Substitutions in a minibinder against PurS

The target was phosphoribosylformylglycinamidine synthase subunit PurS.

Target sequence: MGRGTVCVYLKEGMHDPEGEKIKEALCLLGFNNITKVRVGKLYQIELEEATSNAITAACEALLVNPVIERYEILEIEE

Starting binder sequence: MKIEELLQILKEIYESFLILDEDGEKYSLSAEEFAEYLEEKGYSEEEILDILAAIYVMYKENNDGSGSVYAIEFKSGKTVIAYPSLKDELELQ

The predicted pose of the binder on its target:
């Protein structure tokens, strides 16, 4: 049993309403040094064989919308 | 709110903070180690507080059980990228 760790995040220039919401909340709380917040997702995927090909296939088939998102494989164990 | 108080809160929420440096090296840091990492990278106490606050605000505003990736830009032009990993709730398997 192996594991892949993947982050999925919006391409630069994409509208990020969740990041905008967080920035606005921070400003209301008095945190005014931040100009932008970008939000993504971190996935830990367990597979019987955690190869680069298997993790890439999962990202492209299910985890990542290639029109607006990109991903980066952070780690593959076993 | 002070850094120490926020660190205590984040320790109860997040298992670790995954950092990927510019050389591709991965670090898995506790909340306290993450703050020390930021100090070593030259972030001020105010900037560190801002970063920790952003992570906490995200947790409060969106508890859908998924992990989070934060790229936080400052007025100074600095950008930090952190991958906080939620305890138990990150792994919905």
């Amino acid at each position: 049993m192996g594991r892949g760790t993947v982050c999925v995040y919006l391409k630069e220039g994409m509208h990020d309403p969740e990041g905008e919401k967080i920035k606005e909340a921070l400003c209301l709380l008095g945190f005014n040094n931040i100009t932008k917040v970008r939000v993504g997702k971190l996935y830990q995927i367990e597979l019987e064989e955690a190869t680069s090909n298997a993790i890439t296939a999962a990202c492209e088939a299910l985890l990542v919308n290639p029109v607006i998102e990109r991903y980066e494989i952070l780690e593959i164990e076993e | 709110m002070k850094i120490e108080e926020l660190l205590q809160i984040l320790k109860e929420i997040y298992e670790s903070f995954l950092i990927l440096d510019e050389d591709g090296e991965k670090y898995s840091l506790s909340a306290e180690e993450f703050a020390e990492y930021l100090e070593e990278k030259g972030y001020s106490e105010e900037e560190i507080l801002d970063i920790l606050a952003a992570i906490y605000v995200m947790y409060k505003e969106n508890n859908d059980g998924s992990g989070s990736v934060y790229a936080i830009e400052f007025k100074s032009g600095k950008t930090v990228i952190a991958y906080p990993s939620l305890k138990d709730e990150l792994e919905l398997q």

All structures and binding effects were computed, not measured.

Round 1 tested L49M/A54K/E73M against the starting design, the initial reference. Binder L49 and A54 touched target F31 and L26, respectively, and binder E73 made backbone hydrogen bonds with target T35 and K36. Predicted binding got much worse. No reliable pose emerged, and no single substitution could be blamed.

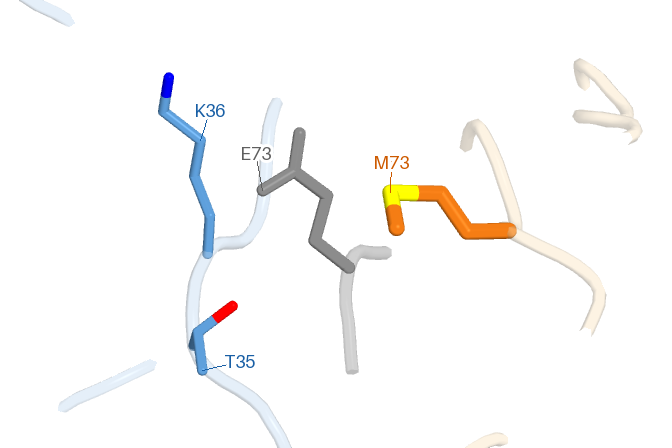
E73M overlaid on the earlier pose near target T35 and K36, with the old side chain gray, the new one orange and target residues blue. In every panel, a dashed line is a polar contact in that particular model; some don't hold up in repeat predictions, and the text doesn't count them.

Round 2 tried A54W alone, at the helix 3 alanine facing target L26. In this binder, it severely impaired modelled binding. The complex could not be placed with confidence; tryptophan was probably too bulky for a spot where the two helices lay close together.

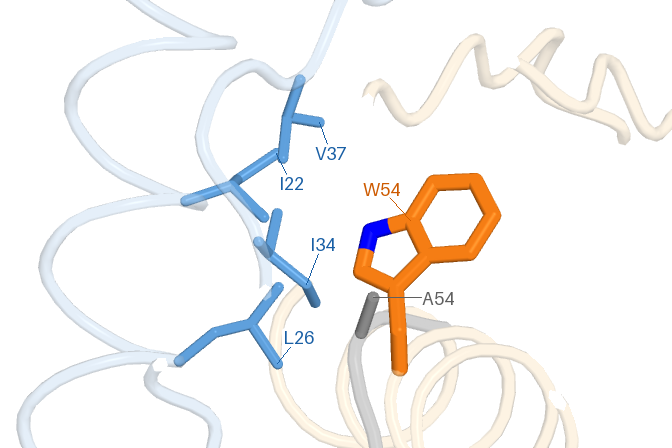
A54W with target I22, L26, I34 and V37.

Round 3 made V69M in strand 3, where valine only grazed target R38 and V39. The result was a predicted loss of binding strength. The variant's pose was uncertain, so contacts offered no explanation.

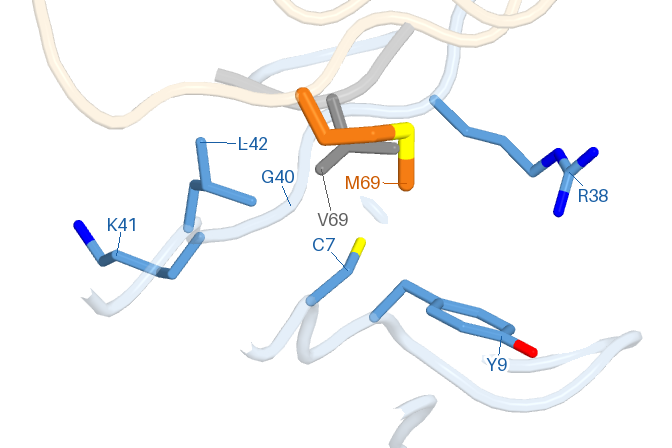
V69M with target C7, Y9, R38, G40, K41 and L42.

Round 4 introduced F74M in strand 3, where phenylalanine rested against target N33 and I34. The predicted effect on affinity was beneficial, and the variant became the reference. Methionine kept both contacts, while binder D50 gained hydrogen bonds to the backbone of target N32 and N33. Binder E46 lost its hydrogen bond to target N33, and binder L18 and Y83 lost contact with target L74 and C7, respectively. A flexible side chain in place of the rigid ring may have let the target loop settle against binder D50.

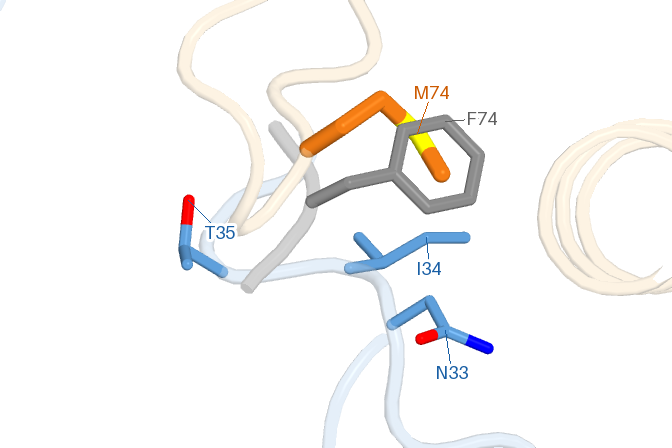
F74M with target N33, I34 and T35.

Round 5 combined D50M/E61V/V69T. In helix 3, D50 hydrogen-bonded to target N32 and N33, and E61 formed a salt bridge with target K21. Binder V69 now touched target C7, G40 and L42. The substitutions left a far weaker predicted binder, with no dependable pose. Methionine could not replace aspartate's hydrogen bonds, a plausible cause that was not isolated.

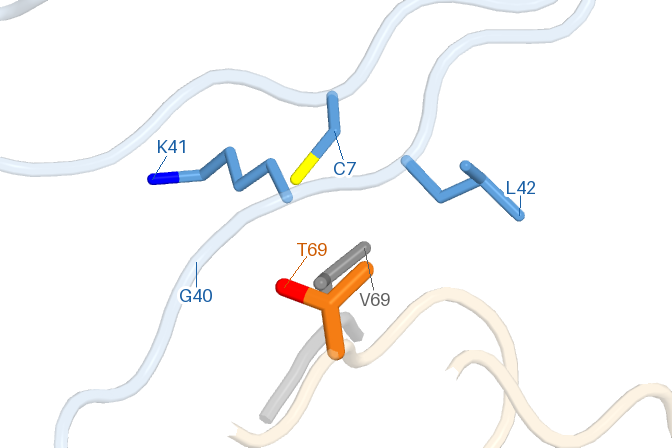
V69T with target C7, G40, K41 and L42.

Round 6 evaluated E61F, replacing the glutamate paired with target K21. The resulting binder was predicted to be about as tight as the reference, which was retained. Phenylalanine lay against target K21, I22 and A25, so new nonpolar contact may have offset the lost salt bridge.

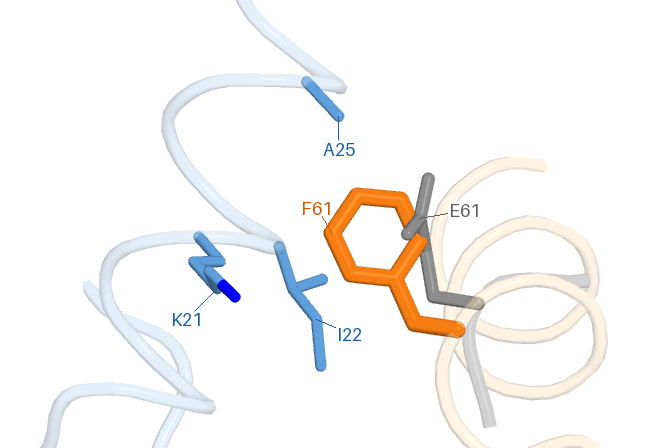
E61F with target K21, I22 and A25.

Round 7 made A54P, at the alanine touching target L26. With this substitution, computed binding got far worse, and no trustworthy pose was found. Although small, proline lacks a backbone amide hydrogen and probably distorted helix 3.

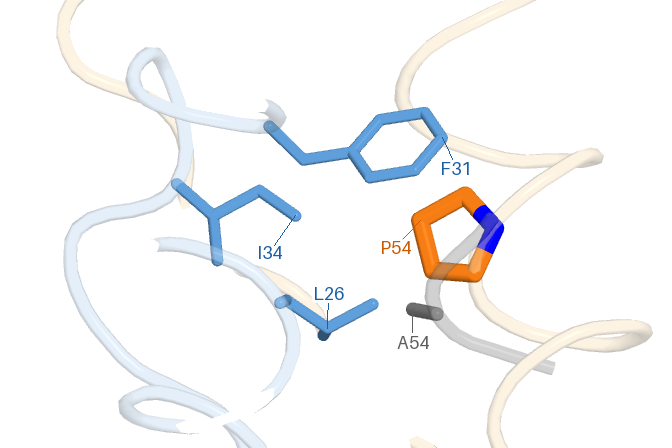
A54P with target L26, F31 and I34.

Round 8 tested Y70D in strand 3, where tyrosine contacted target V39. Once introduced, it had little effect on predicted binding and was not kept. Aspartate still touched target V39 and added a salt bridge and a backbone hydrogen bond with target R38. The backbone bond to target G40 shifted from binder V69 to S68, and V69 lost target C7 and L42, while binder L18 and Y83 regained their starting contacts. Gains and losses apparently cancelled.

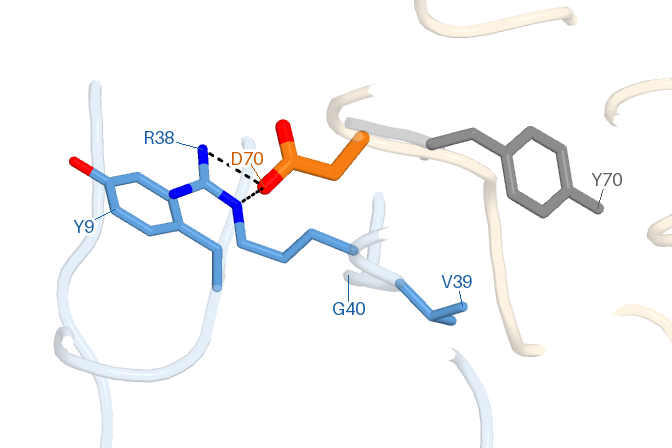
Y70D with target Y9, R38, V39 and G40.

Round 9 tried M74L, at the methionine lying against target N33 and I34. The result was essentially no change in modelled binding, so methionine stayed. Leucine held the same contacts, though binder V69 lost target L42. The site seemed to accept either aliphatic side chain.

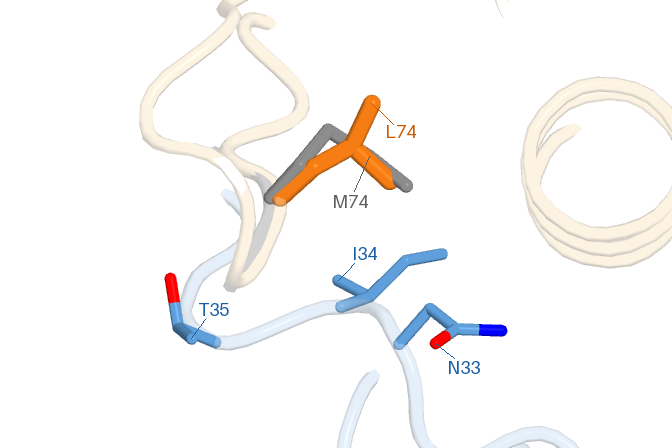
M74L with target N33, I34 and T35.

Round 10 combined E61L/I72S/K75F. Binder E61 paired with target K21, I72 in strand 3 touched target I34, and loop residue K75 hydrogen-bonded to the backbone of target N32 and N33. The expected effect on affinity was strongly detrimental, and the pose was unreliable. Since position 61 had tolerated a hydrophobic residue, losing the isoleucine's packing or the lysine's hydrogen bond seemed likelier causes, though neither was tested alone.

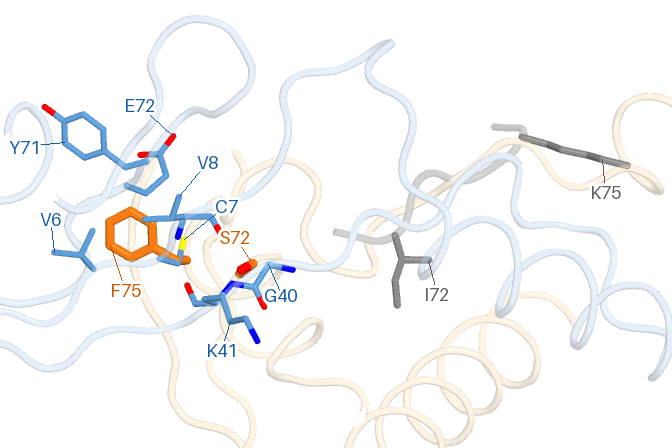
K75F and I72S overlaid on the earlier pose, with target C7, G40, K41 and Y71 among the residues drawn.

Round 11 made A71T in strand 3, where alanine touched target R38 and shared a backbone hydrogen bond with it. A71T left the design a stronger predicted binder and joined F74M in the reference. Threonine preserved both interactions. Binder V69 exchanged target L42 for K41, and binder E73 was no longer near the like charge of target E12. Threonine favors β-strands and may have steadied the pairing with the target's strand; reduced repulsion could also have helped.

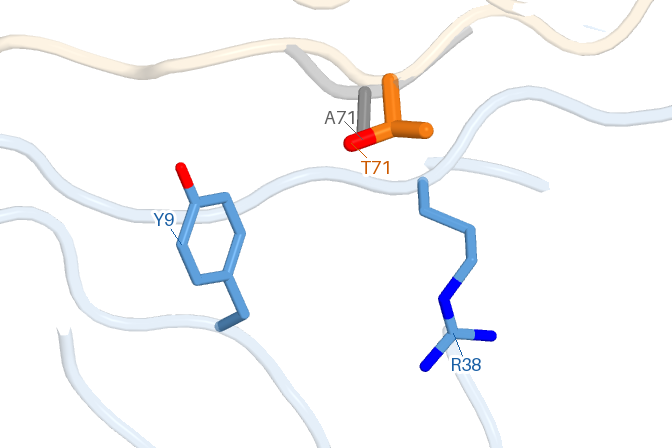
A71T with target Y9 and R38.

Round 12 evaluated A54V/Y70R/K75M. Binder A54 touched target L26, Y70 touched target V39, and K75 hydrogen-bonded to target N32 and N33. The resulting binder was predicted to be much looser than the reference. Valine reached target I34 and V37 as well as L26, arginine only brushed target R38, and methionine kept the backbone bond to target N33 but lost the bond to N32. Crowding at binder position 54, repulsion between the arginines and the missing hydrogen bond were all possible causes.

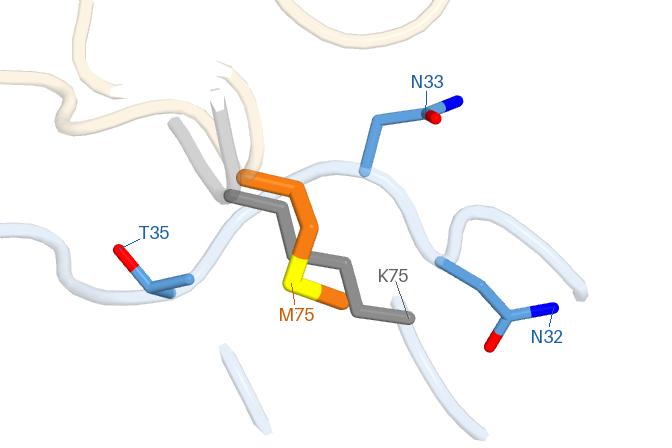
K75M with target N32, N33 and T35.

Round 13 combined K26I/G67N/V69L. Binder K26 in strand 2 touched target L74, and loop residue G67 made a backbone hydrogen bond with target L42. Binder V69 contacted target C7, G40 and K41. Predicted binding got better, and all three substitutions entered the reference. Isoleucine touched target L74 and E75, while asparagine had no persistent contact. Leucine kept valine's contacts, including a backbone bond to target G40, and added target Y9. Binder L20 also gained target C7. Broader nonpolar coverage of the target's sheet may have outweighed the lost bond, but no one substitution could be credited.

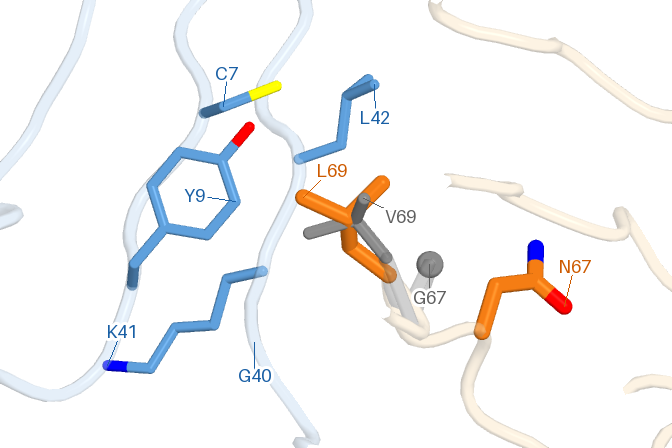
V69L and G67N with target C7, Y9, G40, K41 and L42.

Round 14 tested D88E, at a loop residue with no lasting target contact. In this binder, it had no appreciable effect on computed binding and was set aside. Glutamate also stayed clear of the target, which probably explained the result.

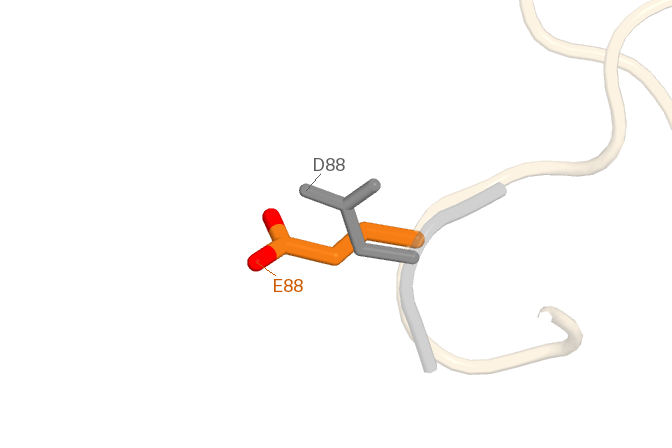
D88E, with no target residue near enough to draw.

Round 15 tried D50R/I72T/I81M. Binder D50 hydrogen-bonded to target N32 and N33, I72 touched target I34, and I81 in strand 4 grazed target Y9. The result was a large predicted loss of binding, with no well-defined pose. Arginine could not accept hydrogen bonds as aspartate did, and threonine offered less nonpolar surface than isoleucine; either might have contributed.

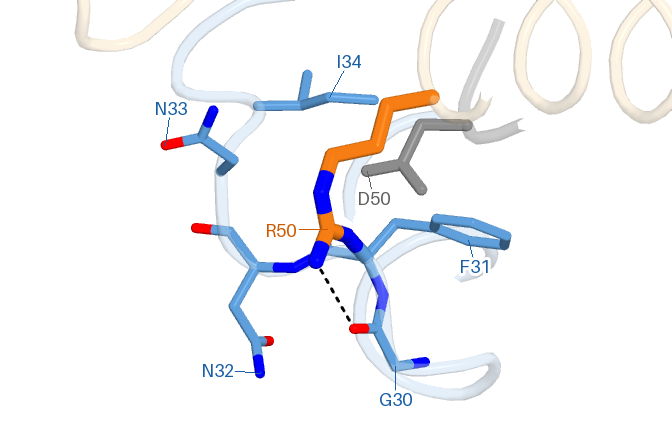
D50R with target G30, F31, N32, N33 and I34.

Round 16 made L18I in strand 1, where leucine lay against target L42. Little effect on affinity was expected, and the reference stood. Isoleucine only skimmed target L42, and binder L69 lost target C7, suggesting that neither contact was essential.

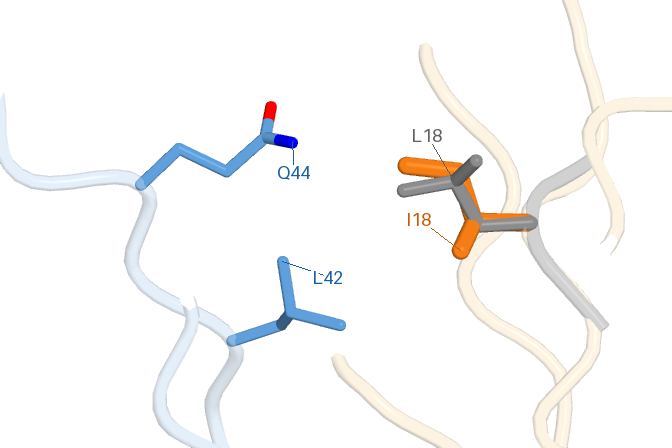
L18I with target L42 and Q44.

Round 17 tested E61R, reversing the charge of the residue salt-bridged to target K21. It left an about equally good predicted binder and was not adopted. Arginine formed a salt bridge with target E18 and lay along target K21 and I22. With both charges available on the target helix, one pairing apparently replaced the other.

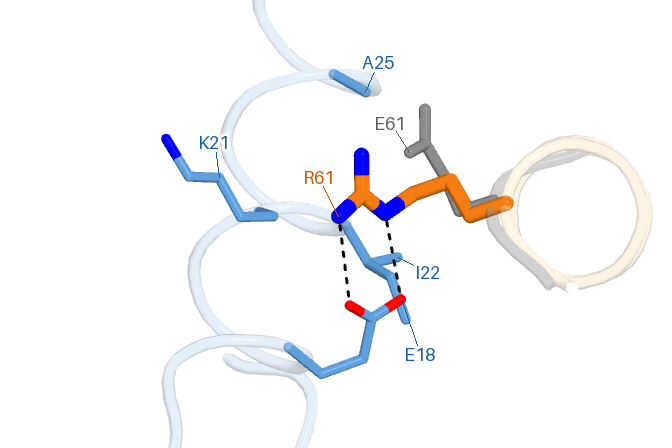
E61R with target E18, K21, I22 and A25.

Round 18 evaluated I26V, shortening the side chain that touched target L74 and E75. The resulting binder was modelled as about as tight as the reference, so isoleucine stayed. Valine scarcely reached target L74, binder L20 lost target C7, and binder E47 gained target N33. Close packing at binder position 26 seemed dispensable.

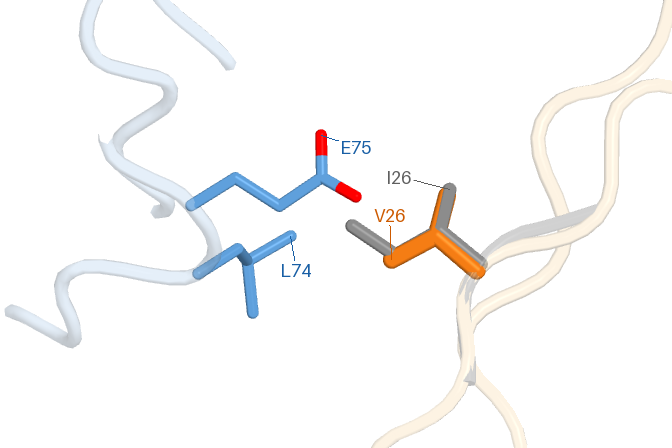
I26V with target L74 and E75.

Round 19 combined E46D/A54Q/M74R. Binder E46 in helix 3 touched target N33, A54 touched target L26, and M74 touched target N33 and I34. Predicted binding got far worse, and no reliable pose was obtained. Placing larger polar or charged groups against target L26 and I34 was a plausible cause, although the three effects could not be separated.

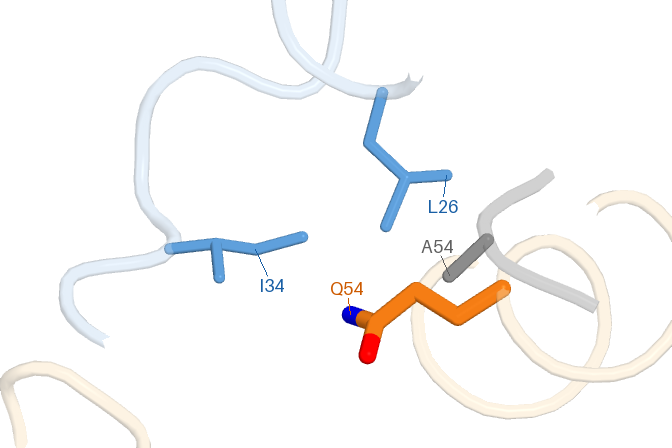
A54Q with target L26 and I34.

The best design was the reference from round 13, carrying K26I/G67N/V69L/A71T/F74M. It was predicted to bind far better than the starting design, with a confidently modelled interface.

Final binder sequence: MKIEELLQILKEIYESFLILDEDGEIYSLSAEEFAEYLEEKGYSEEEILDILAAIYVMYKENNDGSNSLYTIEMKSGKTVIAYPSLKDELELQ

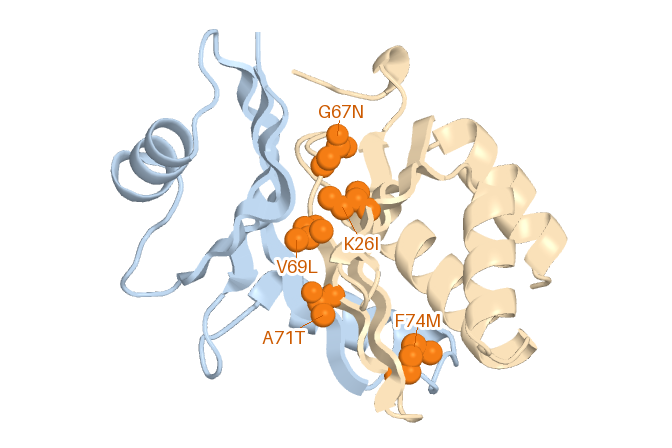
The final complex, with the target pale blue, the binder pale orange and side chains that differ from the start as orange spheres.

The predictions favored a binder that paired strand 3 with the target's strand from T35 to G40, through backbone hydrogen bonds at binder positions 69, 71 and 73. They preferred strand-forming threonine over alanine at 71, and methionine or leucine over phenylalanine at 74, which joined binder I72 against target I34. Leucine at binder position 69 was favored only as part of a group, whereas methionine there had been unfavorable in the starting design.

They also favored laying binder helix 3 across the nonpolar target residues I22, L26 and F31, using binder L49, A53, A54, V57 and M58. Position 54 appeared to need a small, helix-compatible residue: tryptophan and proline were each strongly disfavored, as was every combination that replaced the alanine. Binder D50 and K75 supplied hydrogen bonds to the target loop at N32 and N33. The predictions supported keeping both, along with hydrophobic I72, though these were only ever changed in combinations. Binder position 61 accepted acidic, basic or aromatic side chains, 70 accepted aspartate, and 18, 26 and 88 tolerated conservative substitutions, all without predicted gain.